# Design review: a nanobody against a Sphingobium OmpA-like domain-containing protein

The site on this OmpA-like domain-containing protein from Sphingobium consists mostly of loops, in which aromatic rings, proline and cysteines lie among polar groups. A binder has to cover the nonpolar surface without stranding polar atoms away from water or a hydrogen-bonding partner.

Target sequence: MRSTGKILSVACALLALGLPSQANSFECFTGPFIIAFDSDIAYVDEEARNILDRVSRLAANCGYGRTVIEGHADTRENPALGRRRAKVVRAYLSAHGIPEDDIDIKARGASRQRLATGANVAERQNRRVEISFHPIFAPLPAKARAKPQP

Starting nanobody (VHH): QLQLQESGPGLVKPSETLSLTCTVSGGSIGSSNSASGWIRQPPGKGLEWIGHIFATGITYYNPSLENRVTISVDTSKNQFSLKLSSVTAADTAVYYCARASFSPVSRRPTVVRGQGTLVTVSS

Predicted starting complex, target first:
Amino acid sequence: MRSTGKILSVACALLALGLPSQANSFECFTGPFIIAFDSDIAYVDEEARNILDRVSRLAANCGYGRTVIEGHADTRENPALGRRRAKVVRAYLSAHGIPEDDIDIKARGASRQRLATGANVAERQNRRVEISFHPIFAPLPAKARAKPQP
Amino acid sequence: QLQLQESGPGLVKPSETLSLTCTVSGGSIGSSNSASGWIRQPPGKGLEWIGHIFATGITYYNPSLENRVTISVDTSKNQFSLKLSSVTAADTAVYYCARASFSPVSRRPTVVRGQGTLVTVSS
Repeated sequence: MRSTGKILSVACALLALGLPSQANSFECFTGPFIIAFDSDIAYVDEEARNILDRVSRLAANCGYGRTVIEGHADTRENPALGRRRAKVVRAYLSAHGIPEDDIDIKARGASRQRLATGANVAERQNRRVEISFHPIFAPLPAKARAKPQP
Repeated sequence: QLQLQESGPGLVKPSETLSLTCTVSGGSIGSSNSASGWIRQPPGKGLEWIGHIFATGITYYNPSLENRVTISVDTSKNQFSLKLSSVTAADTAVYYCARASFSPVSRRPTVVRGQGTLVTVSS
């Protein structure tokens, strides 16, 4: 049985070609997106989930090439938390539709402060993950890609 | 339609700074949904990504080059630039500027690339 209602569905889809007028409601922002963490914590809380769900929706709709996740610690906590935070965020994004092969991690420890502090200072603006979307202009050799840091 | 044109010296002496400019026409580089970048192809080798810059001024560089590379943008001139310091013969390549644009109607970025310009590093 052929339904002529399918023709009406195609006509509605063609009328939806006015989608360029609706592009403003879903912009392809490239980041950075910032996830903050409590001291000594590397798990994703509700605030982080709200941001990461937005990141996942953008990745599903905008056809970005790479996702870069930079992990950071403050100067008071273990600098390895930067890497752990980045890995937890990668796990979340890969479970929510960004292929793990499309994600690069950079672990910065406390060396790339958002807010400058001295040693042994707790600072929420520094306990963070930054996420950005990037085009692929040319493929990187494996060793030149942003490899996970110790 | 978007067009990119590289400009700059074709010959650079070792230890000096390679400097190129990309002029964009047919579209604005100030858009938040795009990135402007540089790639190169050394003789007999594949394409190598150098880096890119967003309209915000935020840059991302190939880790193998990041200590020597600067990419900047001048939105008022619709231009972006490359500086690569302390060049050697290994930096001889065809250099291309490129732009990528992201859109919810496409599953892939739209990438536009310039014609390329040969830069030779020689004494």

All structures and outcomes here come from computational prediction, and none has been measured in an experiment. Residues are numbered sequentially along each chain, not by an antibody scheme. Mutations are always in the binder, and each variant is built from and compared with the incumbent, the best design so far.

## A100E

With A100E in CDR3, predicted affinity is far lower. The alanine rests against target P135 and F137, whereas the glutamate variant cannot be placed reliably. A longer, charged side chain probably fits poorly against these nonpolar rings and pays heavily for shedding water.

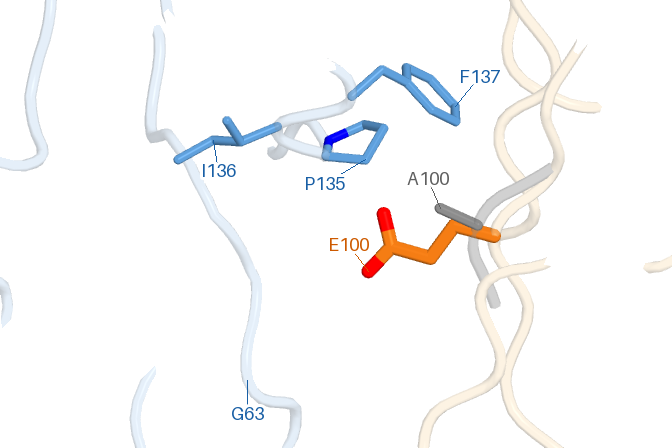
A100E is laid onto the incumbent's pose near target P135 and F137, with the old side chain gray, the new one orange and target residues blue. Dashes in these pictures mark polar contacts in a single prediction; the text counts only contacts that most of the models share.

## Y60R and P104R

Pairing Y60R in CDR2 with P104R in CDR3 is predicted to weaken binding greatly. Binder Y60 hydrogen-bonds to target S132 and lies against H134, while binder P104 covers target F26 and C28. No dependable pose emerges with the arginines. Trading rings for flexible, charged chains could hurt at either position.

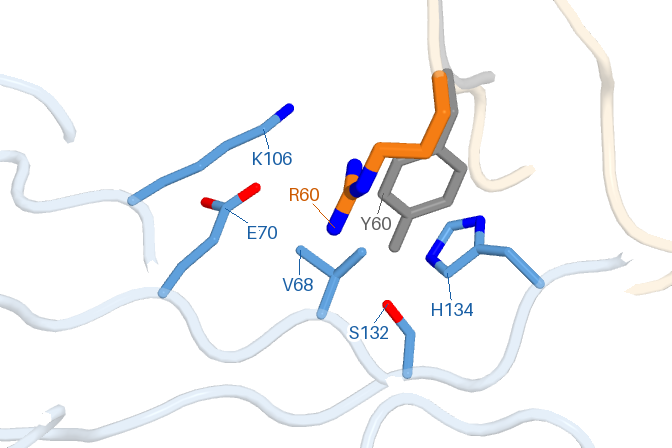
Y60R is overlaid on the incumbent's pose beside target E70, K106, S132 and H134.

## V105G

The CDR3 variant V105G is predicted to bind more tightly. The valine has no persistent target contact, but the glycine forms a backbone-to-backbone hydrogen bond with target N61, and neighboring binder S106 gains the same kind of bond with target G63. Glycine allows conformations that a branched valine resists, which may let the loop align with the target's main chain. This variant becomes the incumbent.

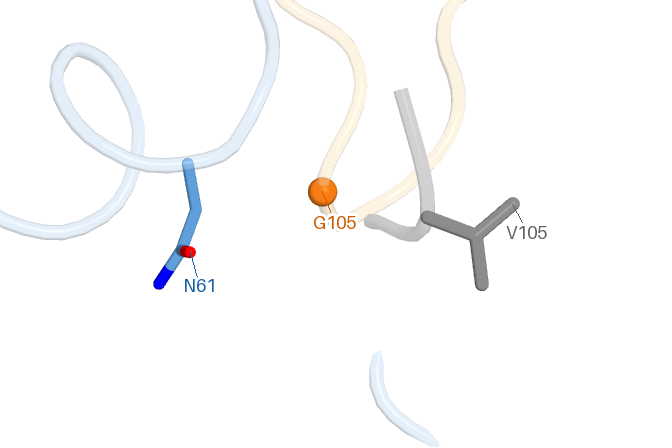
V105G is shown with target N61.

## Y60S and F102Y

When Y60S accompanies F102Y, predicted binding is sharply reduced. In the incumbent, binder Y60 leans on target H134, and binder F102 in CDR3 nestles among target C28, T30, Y64 and P135. The variant's placement is uncertain. Serine removes a ring, and tyrosine brings a hydroxyl into a largely nonpolar cluster, so either could be responsible.

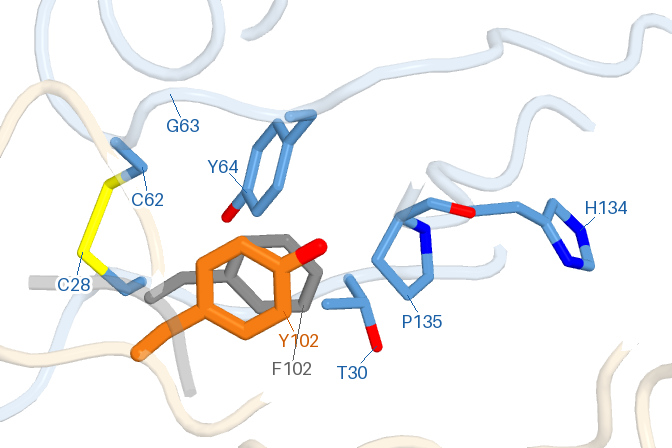
F102Y appears among target C28, T30, Y64 and P135.

## G37A and R107Y

G37A in CDR1 and R107Y in CDR3 together lower predicted affinity. Alanine presses against target F137, which the glycine only grazes, while binder residue 107 stays in marginal contact with target G63. The added methyl group may crowd the phenyl ring, although its effect cannot be separated from that of the tyrosine.

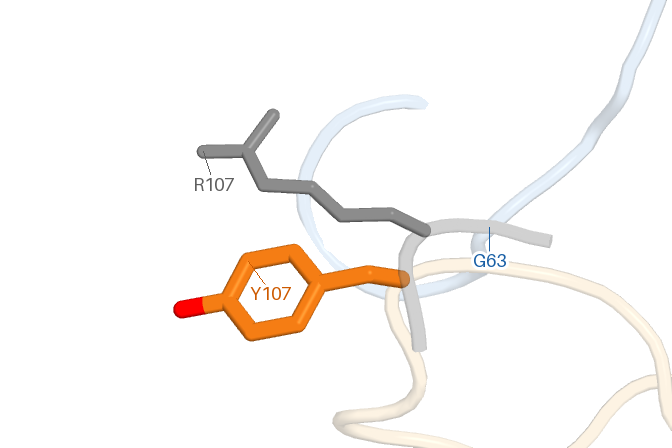
R107Y is drawn beside target G63.

## G37S

On its own, G37S is predicted to weaken binding. Like alanine, serine makes fuller contact with target F137, and the hydrogen bond from binder S32 to target E27 disappears. Both substitutions at position 37 are consistent with a space that suits glycine, where even a small side chain may shift CDR1 or the target ring. More contact need not mean a better fit.

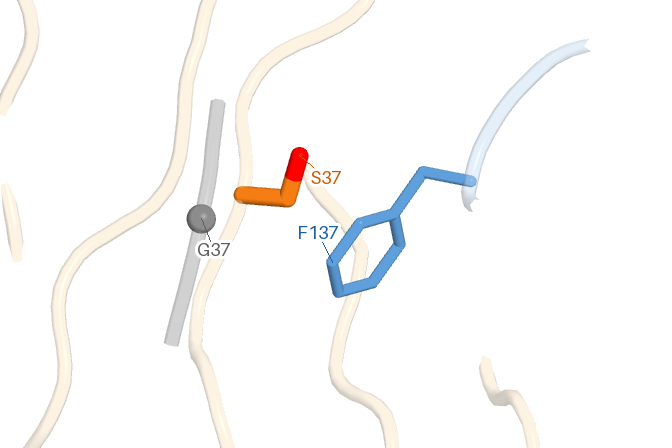
G37S is shown next to target F137.

## S36W and R107G

The variant carrying S36W in CDR1 and R107G is predicted to bind much more weakly. Binder S36 and R107 only brush target F137 and G63, respectively, and the variant has no trustworthy pose. Such light contacts do not explain the loss or show which mutation causes it.

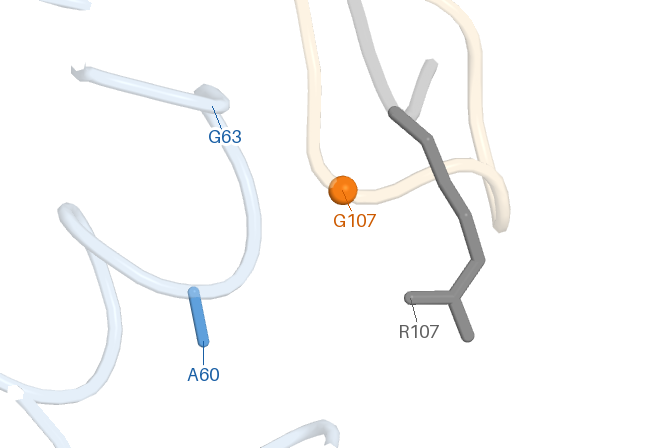
R107G appears with target A60 and G63.

## S106R and V111I

With S106R and V111I, both in CDR3, predicted binding is improved. Arginine keeps the main-chain hydrogen bond to target G63, and isoleucine settles against target F137, which valine scarcely reaches. An extra carbon against the aromatic ring is a plausible benefit, but neither mutation is tested alone. Both pass into the new incumbent.

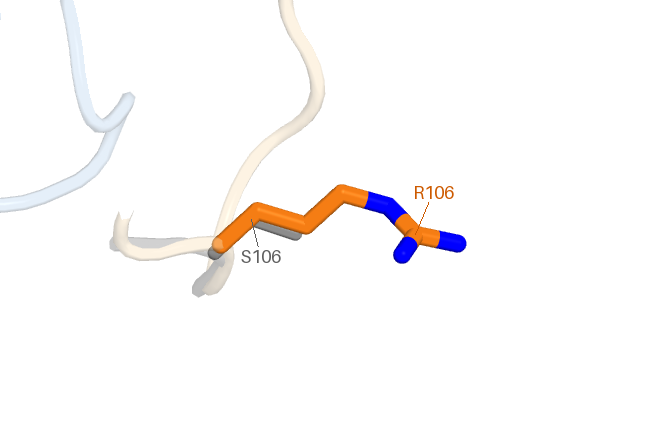
S106R is shown with no target residue near enough to draw.

## P109H

P109H in CDR3 leaves predicted affinity far lower. The proline makes only glancing contact with target G63, and the histidine variant cannot be positioned with confidence. Proline restricts the backbone, so its value may lie in shaping the loop that presents the other CDR3 residues.

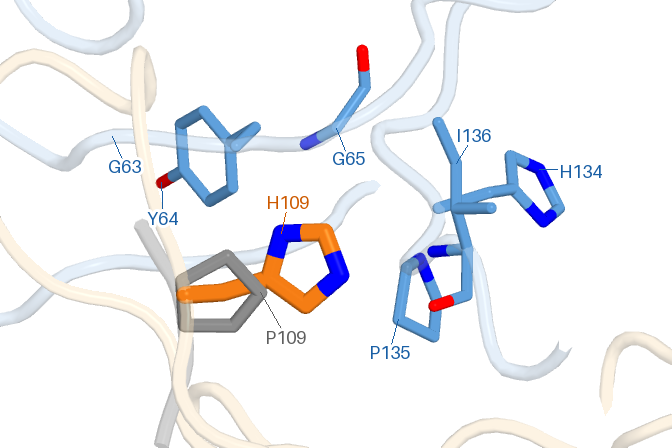
P109H is laid onto the incumbent's pose near target G63, Y64, G65 and P135.

## I111L

After I111L, predicted binding is essentially unchanged. Leucine lies against target F137 as isoleucine does, suggesting that this contact accepts either branching pattern in a hydrophobic side chain of this size. The incumbent keeps I111.

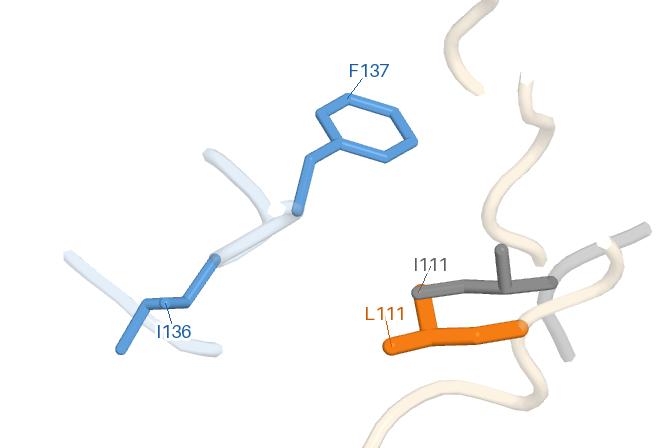
I111L is drawn with target I136 and F137.

## S34P and P109N

Combining S34P in CDR1 with P109N is predicted to weaken binding severely. Binder S34 has no lasting target contact, P109 just skims target G63, and the variant yields no reliable complex. The result again fits a structural role for P109, though a new proline could also distort CDR1.

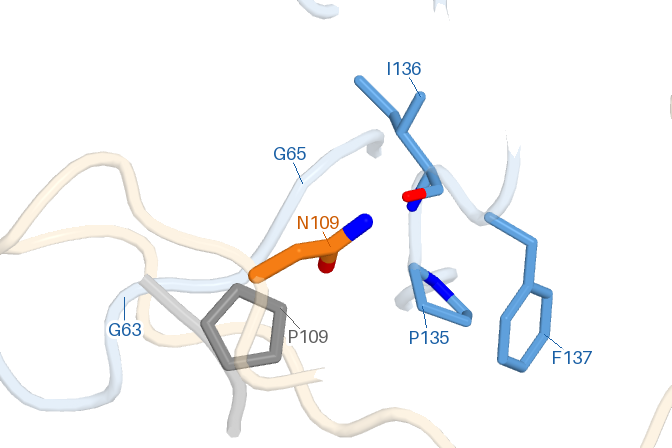
P109N is superimposed on the incumbent's pose beside target G63, P135 and F137.

## S34T and R106Y

Predicted affinity with S34T and R106Y is lower. Neither serine nor threonine at binder position 34 engages the target steadily, and tyrosine preserves the backbone bond from position 106 to target G63. Elsewhere, binder Y60 loses its hydrogen bond to target S132. That may reflect a small shift in the pose, but contacts at the mutated positions offer no explanation.

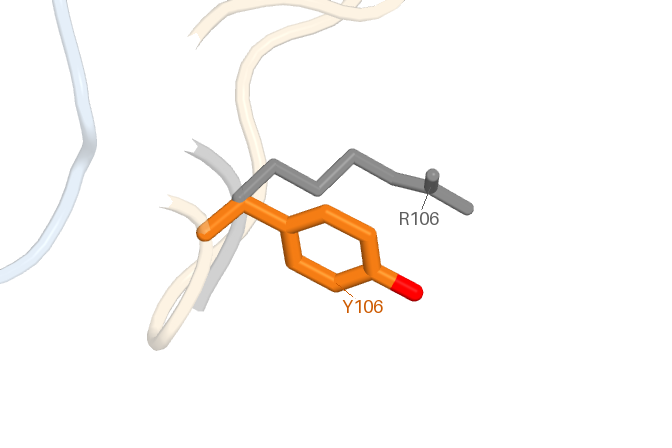
R106Y is pictured without target residues, as none is close enough.

## H52S and R99F

H52S in CDR2 and R99F in CDR3 give a variant predicted to bind far more weakly. Binder H52 hydrogen-bonds to target H134 and fits against H134, P135 and F137, all of which serine hardly reaches. The bond from binder Y60 to target S132 also goes, while binder residue 99 remains at the fringe of target F137. Losing histidine's combination of a flat ring and polar nitrogens is the likelier cause, although R99F may contribute.

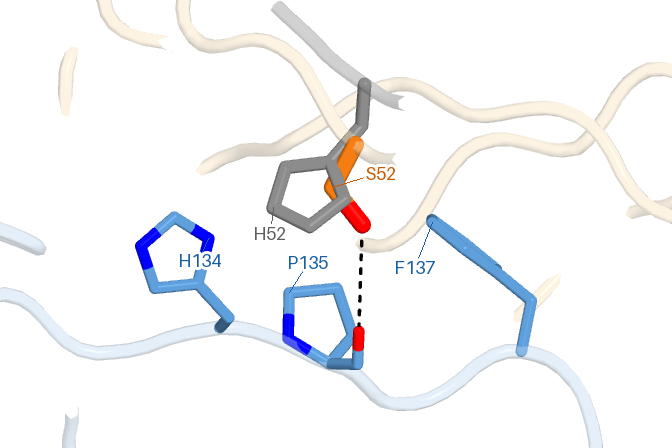
H52S is shown facing target H134, P135 and F137.

## G30S and Y60P

With G30S in CDR1 and Y60P, predicted binding is greatly reduced. Binder position 30 has no stable target contact in either form. In this incumbent, binder Y60 hydrogen-bonds to target E70 and S132; proline loses those bonds but still meets target H134. A new contact between binder F54 and target P135 does not compensate. The missing phenol group, or proline's constraint on the backbone, may account for the drop.

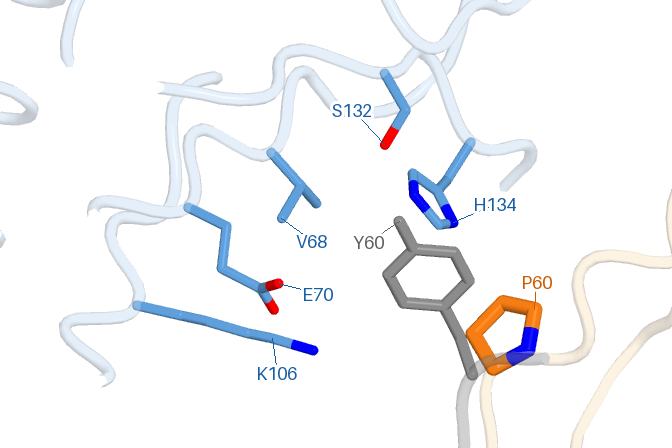
Y60P appears with target E70, S132 and H134.

## F54Y and R107P

Together, F54Y in CDR2 and R107P make predicted affinity much lower. Binder F54 sits against target T30 and H134, and binder R107 lightly touches target G63. The variant has no convincing pose. A poorly accommodated hydroxyl and a stiffened CDR3 are both possible causes.

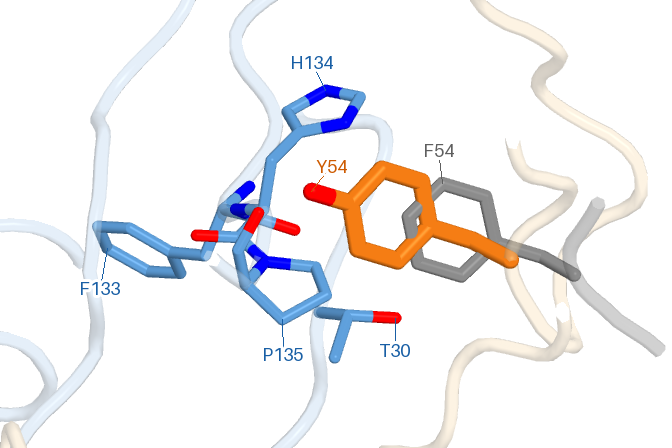
F54Y is laid onto the incumbent's pose near target T30, F133, H134 and P135.

## S36W and T59P

S36W combined with T59P in CDR2 is predicted to strengthen binding. Tryptophan, like serine, only grazes target F137, and binder position 59 has no steady target contact before or after. The gains lie elsewhere: binder A35 now meets target F137, and binder framework residue W49 reaches target L140. This suggests an indirect adjustment of the binding surface that cannot be assigned to either mutation alone.

Both mutations enter the incumbent. Since S36W is tolerated here, its earlier showing may reflect R107G or the different sequence background.

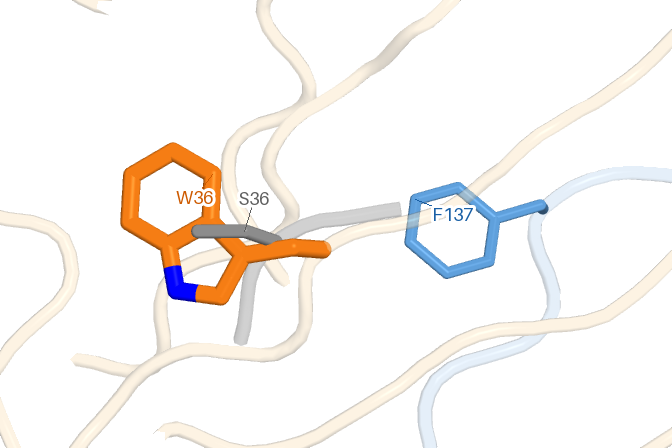
S36W is drawn near target F137.

## A100L and I111L

The variant with A100L and I111L is predicted to bind much more weakly. Binder A100 contacts target P135 and F137, and binder I111 also rests on F137; with both leucines, the pose is unresolved. Because I111L alone is neutral in an earlier background, A100L is the main suspect. Taken with A100E, this suggests that position 100 lacks room for a larger side chain, charged or not.

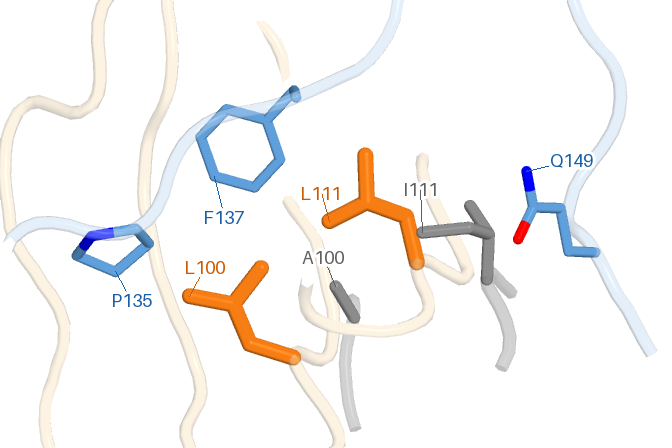
A100L and I111L are shown with target P135, F137 and Q149.

## S34N and Y60P

For S34N with Y60P, predicted affinity is far lower. Asparagine gives up the serine's faint contact with target T30, and binder S32 loses a backbone hydrogen bond to that residue. Proline still contacts target H134. Both Y60P variants fare badly, though neither isolates it. Here the incumbent's tyrosine has no hydrogen bond to the target to lose, so ring shape or backbone geometry may matter more than the hydroxyl.

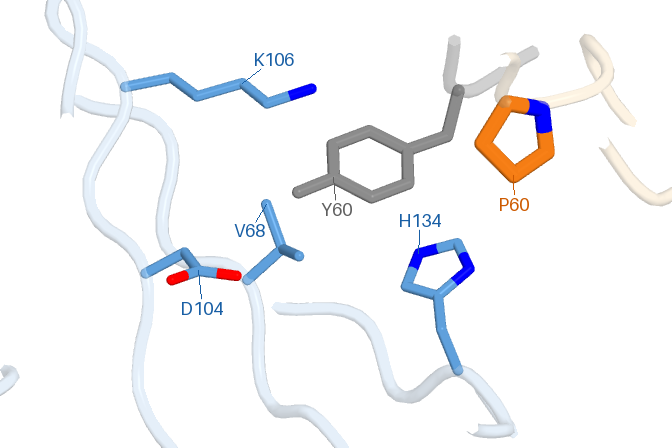
Y60P is pictured with target V68, D104, K106 and H134.

## The resulting design

The best design carries S36W, T59P, V105G, S106R and V111I. It is predicted to bind far more tightly than the start, and its interface is modelled with confidence.

Final sequence: QLQLQESGPGLVKPSETLSLTCTVSGGSIGSSNSAWGWIRQPPGKGLEWIGHIFATGIPYYNPSLENRVTISVDTSKNQFSLKLSSVTAADTAVYYCARASFSPGRRRPTIVRGQGTLVTVSS

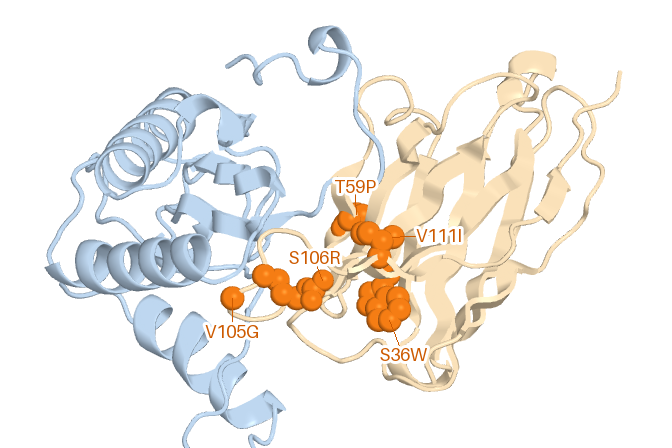
The whole final complex shows the target in pale blue and the binder in pale orange, with side chains that differ from the start as orange spheres.

## What this target wants from a binder

The predictions favor a close, mostly nonpolar fit around target P135 and F137. Binder A35, A98 and A100 supply small side chains there, while framework I39 and W49 and an isoleucine or leucine at 111 supply larger ones. Extra bulk at binder G37 or A100 is best avoided.

Along the adjoining surface, the favored designs keep rings. Binder H52 offers both packing and a hydrogen bond to target H134, with binder F54 and Y60 against the same residue. Binder F102 and P104 together cover target F26, C28, T30, Y64 and P135. These binder positions are changed only in paired mutations, so their individual weights are uncertain, but every such pair has much lower predicted affinity.

The remaining polar contacts rely largely on the main chain. The predictions favor glycine at binder 105, with backbone bonds from 105 and 106 to target N61 and G63, and retain binder S32 against target E27 and T30. They also favor keeping residues that make little direct contact: P109, the W36 and P59 pair and, less certainly, R107.